# Reading a minibinder interface with L-threonylcarbamoyladenylate synthase

The target is L-threonylcarbamoyladenylate synthase from Candidatus Saccharibacteria, or possibly one domain of it: MGNGGLTMPALRISALSDPRLIDLLKNGAIGVMPTDTVYGLVGIANNQLAITRLYHLKSRARQPGTTIAATTDQLIALGFPRAEVLKAARFWPNAVSVEMSAASLPRYLSDGQEHMAARIPAHSDLQKLLLTTGPLMTTSANTPNAPTSQSIDQAIDYFGEKIDFYVDIGPLGDRPPSTIIGFDSAGEIIVYRQGAVPIL

The starting design is a 73-residue minibinder: MVEFLKKLFLDYVMKDHGLSRKEGEKVFERIKARYPDVFGLKLSDEELQEMKKYFQVFLKAAYESFRIQNGIK

Folding the sequences together gives this model.
């Protein structure tokens, strides 16, 4: 219901395949949606205003975002180093985020970090979305110092009308996050967080 | 920053949609109220110019969404 006149409330959608989601993201909207692991707060990585809005909402609380993409070419075009992307590609598609140099990423995206995680998710609807939108930056769907959202109702409690959309596929429960890895100087795997995908 | 975005918005809606200045300002206040995160950003003049194209896309999309949700042609 409106707030006493003309109004534009946050849009609530029920599927990643809803064509309104593509239009919202392409126009710089930010919102909460399911990923291959948990609900995430997202925006198009190539849109400086969207990413600035995301970091502002998080008060830059030391939780850098993760870039998700449909293809290695999308990651390389964004500025991830080709050699590192190709080395990481053997883990994708999967819920494995790989820390790579952020030196050539747009500064608004890296937020001054020397490294940023990226992944290519194994999720067919998410892949279709990413092929059309390009890479998204995703971050935890919470306000600072609060638990990550397990449902859209919880995300609405956090963000209300401060974001543009919510994609609600029901409660996700206590899902593990992505596994986070990197490579040392010798090229050996470092496991920073053991999540949904075992790294042996 | 508000005045920068207001000028971009009014230029767009007056030229491309035929709104009067008064009509455009009324709609702008509704858009500003809807997006306090955007209008609350603290940006330098350099950052504003760098982001001008993103603001233009954003304001056009916000007005189109406004028209659809309110049945305005």
């Amino acid at each position: 219901m409106g707030n006493g006149g003309l109004t534009m409330p946050a849009l609530r959608i029920s599927a990643l395949s809803d064509p309104r989601l593509i239009d919202l993201l392409k126009n710089g909207a930010i919102g909460v949606m399911p990923t291959d692991t948990v609900y995430g707060l997202v925006g198009i990585a190539n849109n400086q205003l969207a990413i600035t809005r995301l970091y502002h909402l998080k008060s830059r609380a030391r939780q850098p975002g993760t870039t998700i993409a449909a293809t290695t070419d999308q990651l390389i075009a964004l500025g991830f180093p080709r050699a590192e992307v190709l080395k990481a590609a053997r883990f994708w598609p999967n819920a494995v985020s790989v820390e790579m140099s952020a030196a050539s990423l747009p500064r608004y995206l890296s937020d001054g970090q020397e490294h940023m995680a990226a992944r290519i998710p194994a999720h067919s609807d998410l892949q279709k979305l990413l092929l059309t939108t390009g890479p998204l930056m995703t971050t935890s769907a919470n306000t600072p110092n609060a638990p990550t959202s397990q449902s859209i109702d919880q995300a609405i409690d956090y963000f209300g009308e401060k974001i543009d959309f919510y994609v609600d596929i029901g409660p996700l429960g206590d899902r593990p996050p992505s596994t986070i890895i990197g490579f040392d100087s010798a090229g050996e795997i470092i496991v920073y967080r053991q999540g949904a995908v075992p790294i042996l | 920053m508000v005045e920068f975005l207001k000028k971009l918005f009014l230029d767009y809606v007056m030229k491309d949609h035929g709104l009067s200045r008064k009509e455009g300002e009324k709609v702008f206040e509704r858009i500003k109220a809807r997006y306090p995160d955007v209008f609350g950003l603290k940006l330098s003049d350099e950052e504003l110019q760098e982001m001008k194209k993103y603001f233009q896309v954003f304001l056009k999309a916000a007005y189109e969404s406004f028209r659809i949700q309110n049945g305005i042609k």

The site combines a loop near the target's N-terminus, including L6 and M8, with a helix bearing L49, T52, R53 and H56. Target residues N46 to Q48 lead into that helix, while N27 and the loop from E161 to D164 lie nearby. The binder meets this surface mainly with helix 2 (R30, I31, R34), helix 3 (D37, V38) and the long helix 4, whose contacts run from M51 to N70.

All structures and outcomes here come from a model's prediction of the interface, and none is a laboratory measurement. Each mutant is compared with the parent sequence, meaning the best design up to that point.

## 1. E50R

E50R ranks far worse than the starting design. E50, on binder helix 4, only grazes target Q48, yet with arginine there the binder can no longer be placed reliably. Reversing the charge may be costly near a site that includes target R53, but so faint a contact does not explain the result. The edit is dropped.

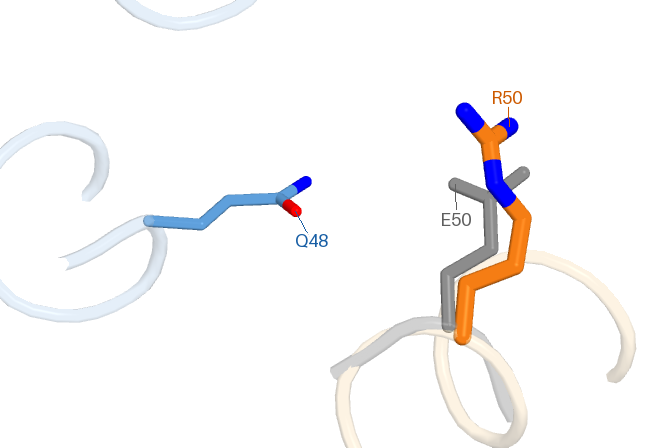
E50R, overlaid on the parent's pose near target Q48, with the old side chain in gray, the new one in orange and target residues in blue. Only one of the repeated predictions is pictured each time, with dashes for its possible hydrogen bonds; some don't hold up in repeat predictions, and the text doesn't count them.

## 2. A62L

A62L is computed to be roughly neutral. The alanine on binder helix 4 lies just within reach of target M8, and the larger leucine makes no consistent target contact. Added hydrophobic bulk generally needs a surface to rest against, and here it seems to find none. The parent sequence keeps A62.

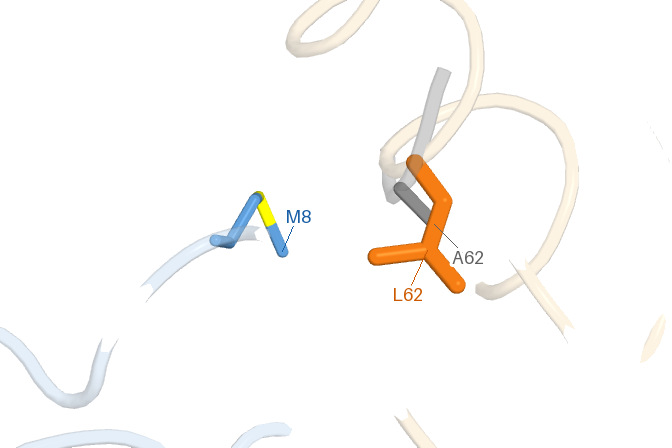
A62L, shown with target M8.

## 3. V38N

V38N is predicted to destabilize the complex severely. V38, on binder helix 3, rests against target R53, whereas the mutant has no dependable binding pose. Arginine has a hydrocarbon stem beneath its charged tip, and valine probably suits that stem better than a polar amide of similar size does. Valine stays.

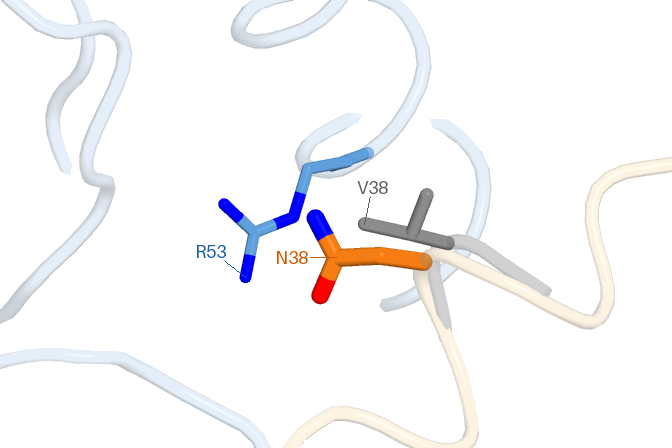
V38N, superimposed on the parent's pose beside target R53.

## 4. M51N

M51N is expected to reduce affinity sharply. From binder helix 4, M51 lies against target Q48 and L49, and with asparagine the binder's position becomes uncertain. A flexible, nonpolar side chain can mold itself around a leucine, which a shorter, polar one is unlikely to manage. Methionine is retained.

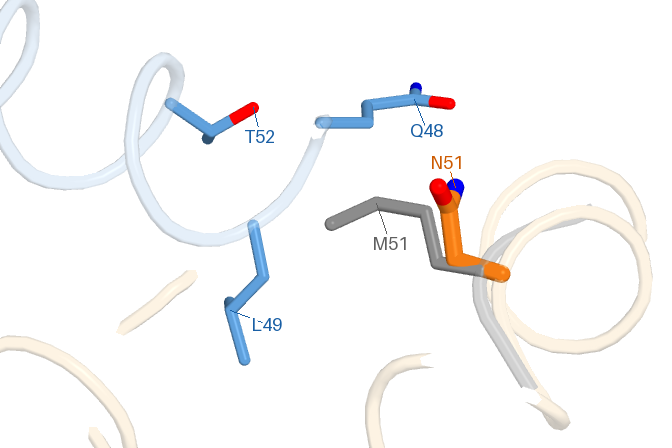
M51N, placed on the parent's pose with target Q48, L49 and T52.

## 5. F58V

With F58V, the design ranks far worse. F58 is another helix 4 residue that touches target L49, and the valine mutant yields no convincing complex. Both side chains are hydrophobic, so the likely problem is lost reach, perhaps compounded by valine's weaker preference for helices. The edit is not kept.

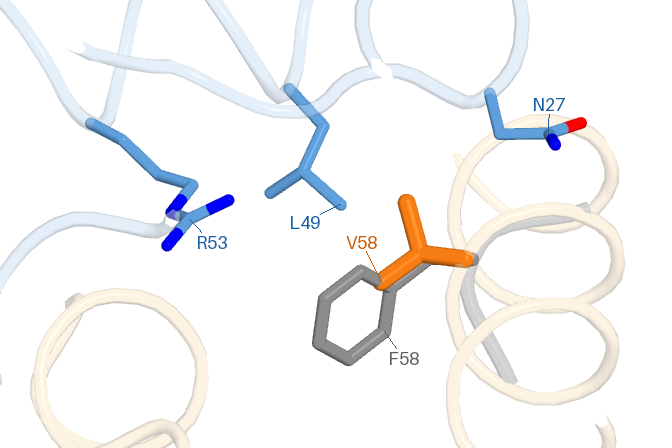
F58V, overlaid on the parent's pose among target N27, L49 and R53.

## 6. R34S

R34S is computed to be highly unfavorable. R34, on binder helix 2, leans on target M8 and hydrogen-bonds to the backbone of target M8, E161 and I163. It thus links loops that are far apart in the target's sequence. Serine is presumably too short to span that gap, and the mutant cannot be positioned with confidence. R34 remains.

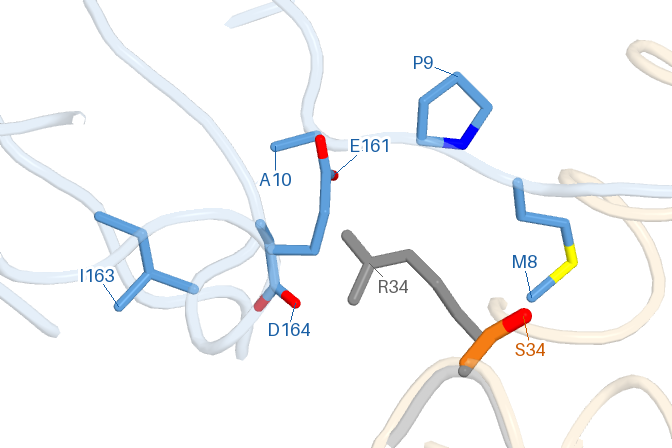
R34S, set on the parent's pose with target M8, P9, A10, E161, I163 and D164.

## 7. D37E

D37E is predicted to destabilize the complex greatly. D37, on binder helix 3, forms a salt bridge with target R53, while the mutant has no well-defined placement. Glutamate keeps the charge but adds a methylene group, which suggests that the pairing depends on exactly where the carboxylate sits. The parent sequence keeps aspartate.

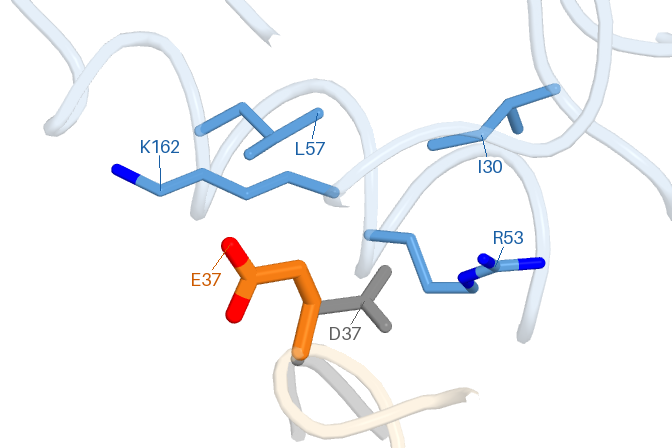
D37E, superimposed on the parent's pose with target I30, R53, L57 and K162.

## 8. Y35D

Y35D ranks far worse than the parent sequence. Y35 sits in the binder loop between helices 2 and 3 and contacts target M8. With aspartate, no reliable pose emerges. Losing the ring probably removes useful packing, and the new negative charge may also be repelled by nearby target D164. Tyrosine stays.

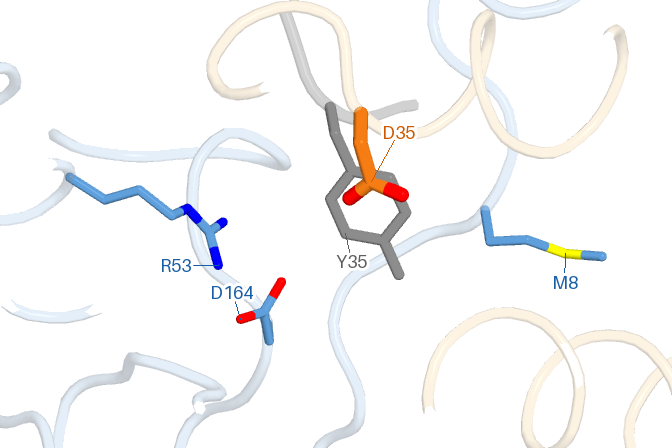
Y35D, shown with target M8, R53 and D164.

## 9. Y54D

Y54D is expected to enhance affinity. On binder helix 4, Y54 hydrogen-bonds to the backbone of target N46 and lies against target N47 and Q48. D54 instead hydrogen-bonds to the backbone of target Q48 and L49, while touching N47 and L49.

This is where a target helix begins. Backbone NH groups in a helix's first turn lack their usual partners, and a short carboxylate is well suited to cap them, which plausibly explains the gain. The contrast with Y35D shows how much the same substitution depends on its surroundings. Y54D enters the parent sequence.

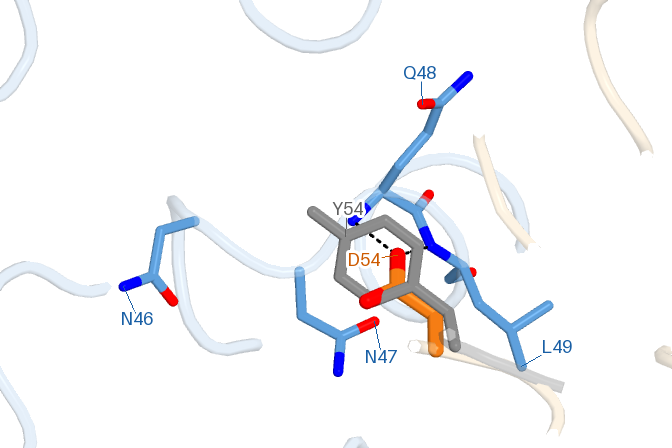
Y54D, beside target N46, N47, Q48 and L49.

## 10. A33E

A33E leaves the ranking essentially unchanged from the new parent sequence. Neither alanine nor glutamate makes a lasting target contact from this position on binder helix 2, so the added charge probably faces solvent. The edit is not carried forward.

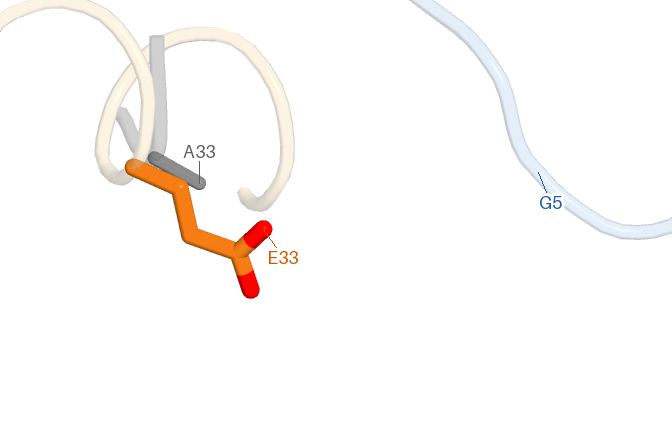
A33E, shown with target G5.

## 11. M51H

M51H is computed to be strongly unfavorable. Methionine's packing against target Q48 and L49 again gives way to an uncertain pose. Histidine is larger than asparagine, but its ring is rigid and polar. Together, the two mutants suggest that binder position 51 needs a pliable, nonpolar side chain, and M51 stays.

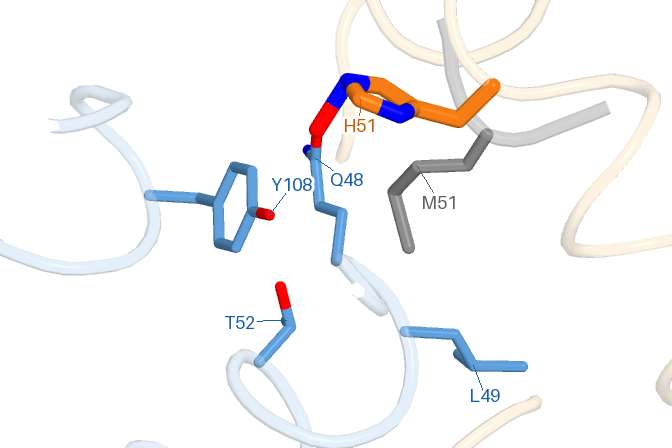
M51H, with target Q48, L49, T52 and Y108.

## 12. I31V

I31V ranks about level with the parent sequence. At this stage I31, on binder helix 2, only brushes target M8, and valine, one carbon smaller, has no persistent contact. Giving up so marginal an interaction appears to cost little. With nothing gained, isoleucine is retained.

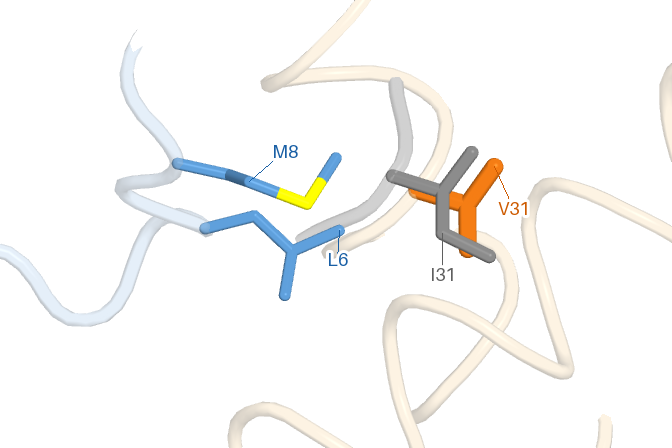
I31V, near target L6 and M8.

## 13. S65L

S65L is predicted to stabilize the complex. The serine on binder helix 4 scarcely reaches target M8, whereas leucine fits against both M8 and L11, a residue in a target strand. Covering these nonpolar side chains is a likely source of the benefit.

Other contacts shift too. Binder R30 and I31 gain packing with target M8, and binder R34 with target E161, while binder L41 loses touch with target T52 and H56. The effect may therefore extend beyond the leucine itself. S65L joins Y54D in the parent sequence.

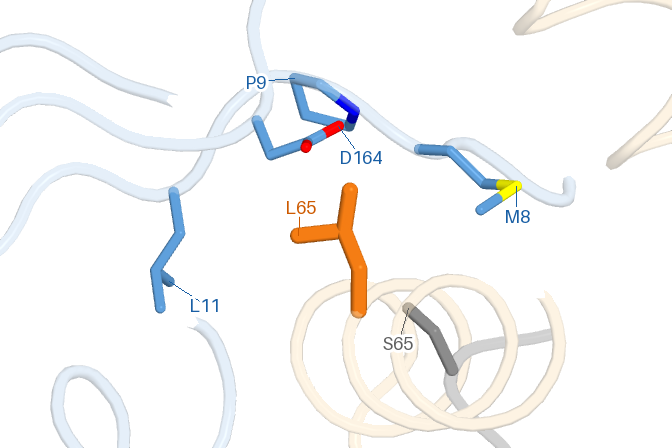
S65L, among target M8, P9, L11 and D164.

## 14. Q69M

Q69M is expected to reduce affinity. Q69, late in binder helix 4, lies against target M8 and P9 and hydrogen-bonds to the backbone of target P9 and A10. Methionine keeps the packing and reaches target L11, but loses the hydrogen bonds.

Binder L65 and I68 also lose their contacts with target L11, and binder R30 parts from target M8. Methionine thus seems to give up specific polar bonds for a surface that its neighbors already cover. The parent sequence keeps Q69.

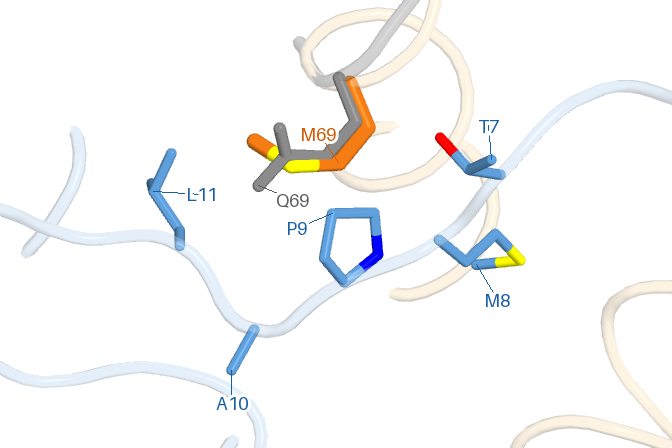
Q69M, alongside target T7, M8, P9, A10 and L11.

## 15. V57N

V57N ranks far better than the parent sequence. On binder helix 4, valine and asparagine both rest against target N27, so the contacts alone do not account for the large gain. An amide may suit this polar neighbor better than a hydrocarbon does, although no new hydrogen bond is seen. V57N is carried forward with Y54D and S65L.

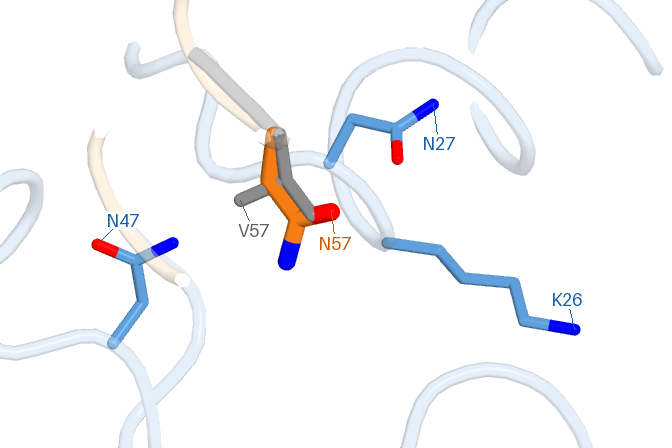
V57N, with target K26, N27 and N47.

## 16. E64F

E64F makes no appreciable difference to predicted affinity. E64, on binder helix 4, has no stable contact with the target, while phenylalanine reaches target R20, D23 and L24. The patch is partly charged, so the cost of shielding it from water may offset the added packing. More contact does not necessarily improve a design, and the edit is left out.

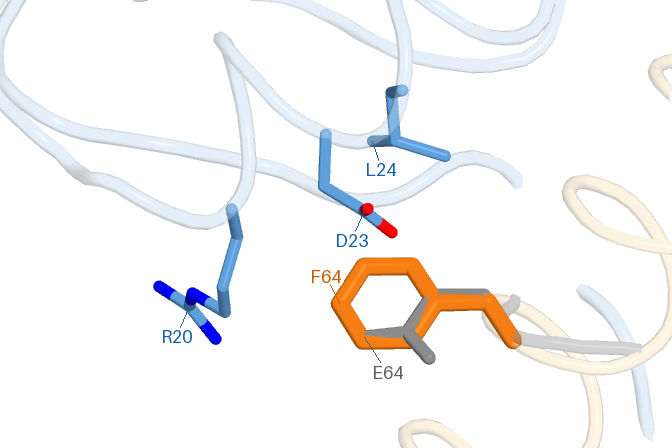
E64F, beside target R20, D23 and L24.

## The final design

The best design overall carries Y54D/V57N/S65L. It ranks far better than the start, and its interface is predicted with confidence.

Final sequence: MVEFLKKLFLDYVMKDHGLSRKEGEKVFERIKARYPDVFGLKLSDEELQEMKKDFQNFLKAAYELFRIQNGIK

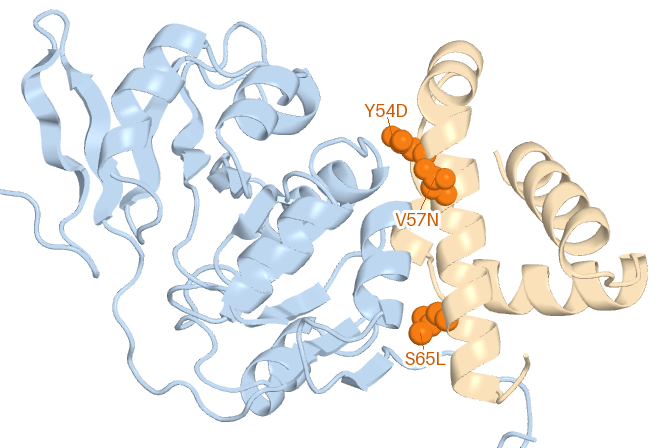
The whole final complex, with the target in pale blue, the binder in pale orange and the side chains that differ from the start as orange spheres.

## What this target wants from a binder

The predictions favor nonpolar cover in two areas. Around target L49 and R53, the binder does best with a flexible methionine at 51, a large aromatic at 58 and a compact hydrophobic residue at 38, with the untested F55 packing alongside. Around target M8 and L11, leucine is preferred to serine at binder position 65.

The favored polar groups are closely matched to their partners. Binder R34 reaches the backbone of separate target loops, D54 appears to cap a target helix, and Q69 bonds to the backbone of target P9 and A10. Aspartate at binder position 37 pairs with target R53, and asparagine at 57 suits target N27. Tyrosine is favored at binder position 35, where in the final model it lies against target R53 and hydrogen-bonds to target D164.

The predictions argue against shrinking the central hydrophobic residues or making them polar, and against removing the backbone hydrogen bonds of binder R34 or Q69. They also disfavor lengthening binder D37, placing aspartate at 35 or switching E50 to arginine. The edits tried at binder positions 31, 33, 62 and 64 are tolerated but bring no computed benefit.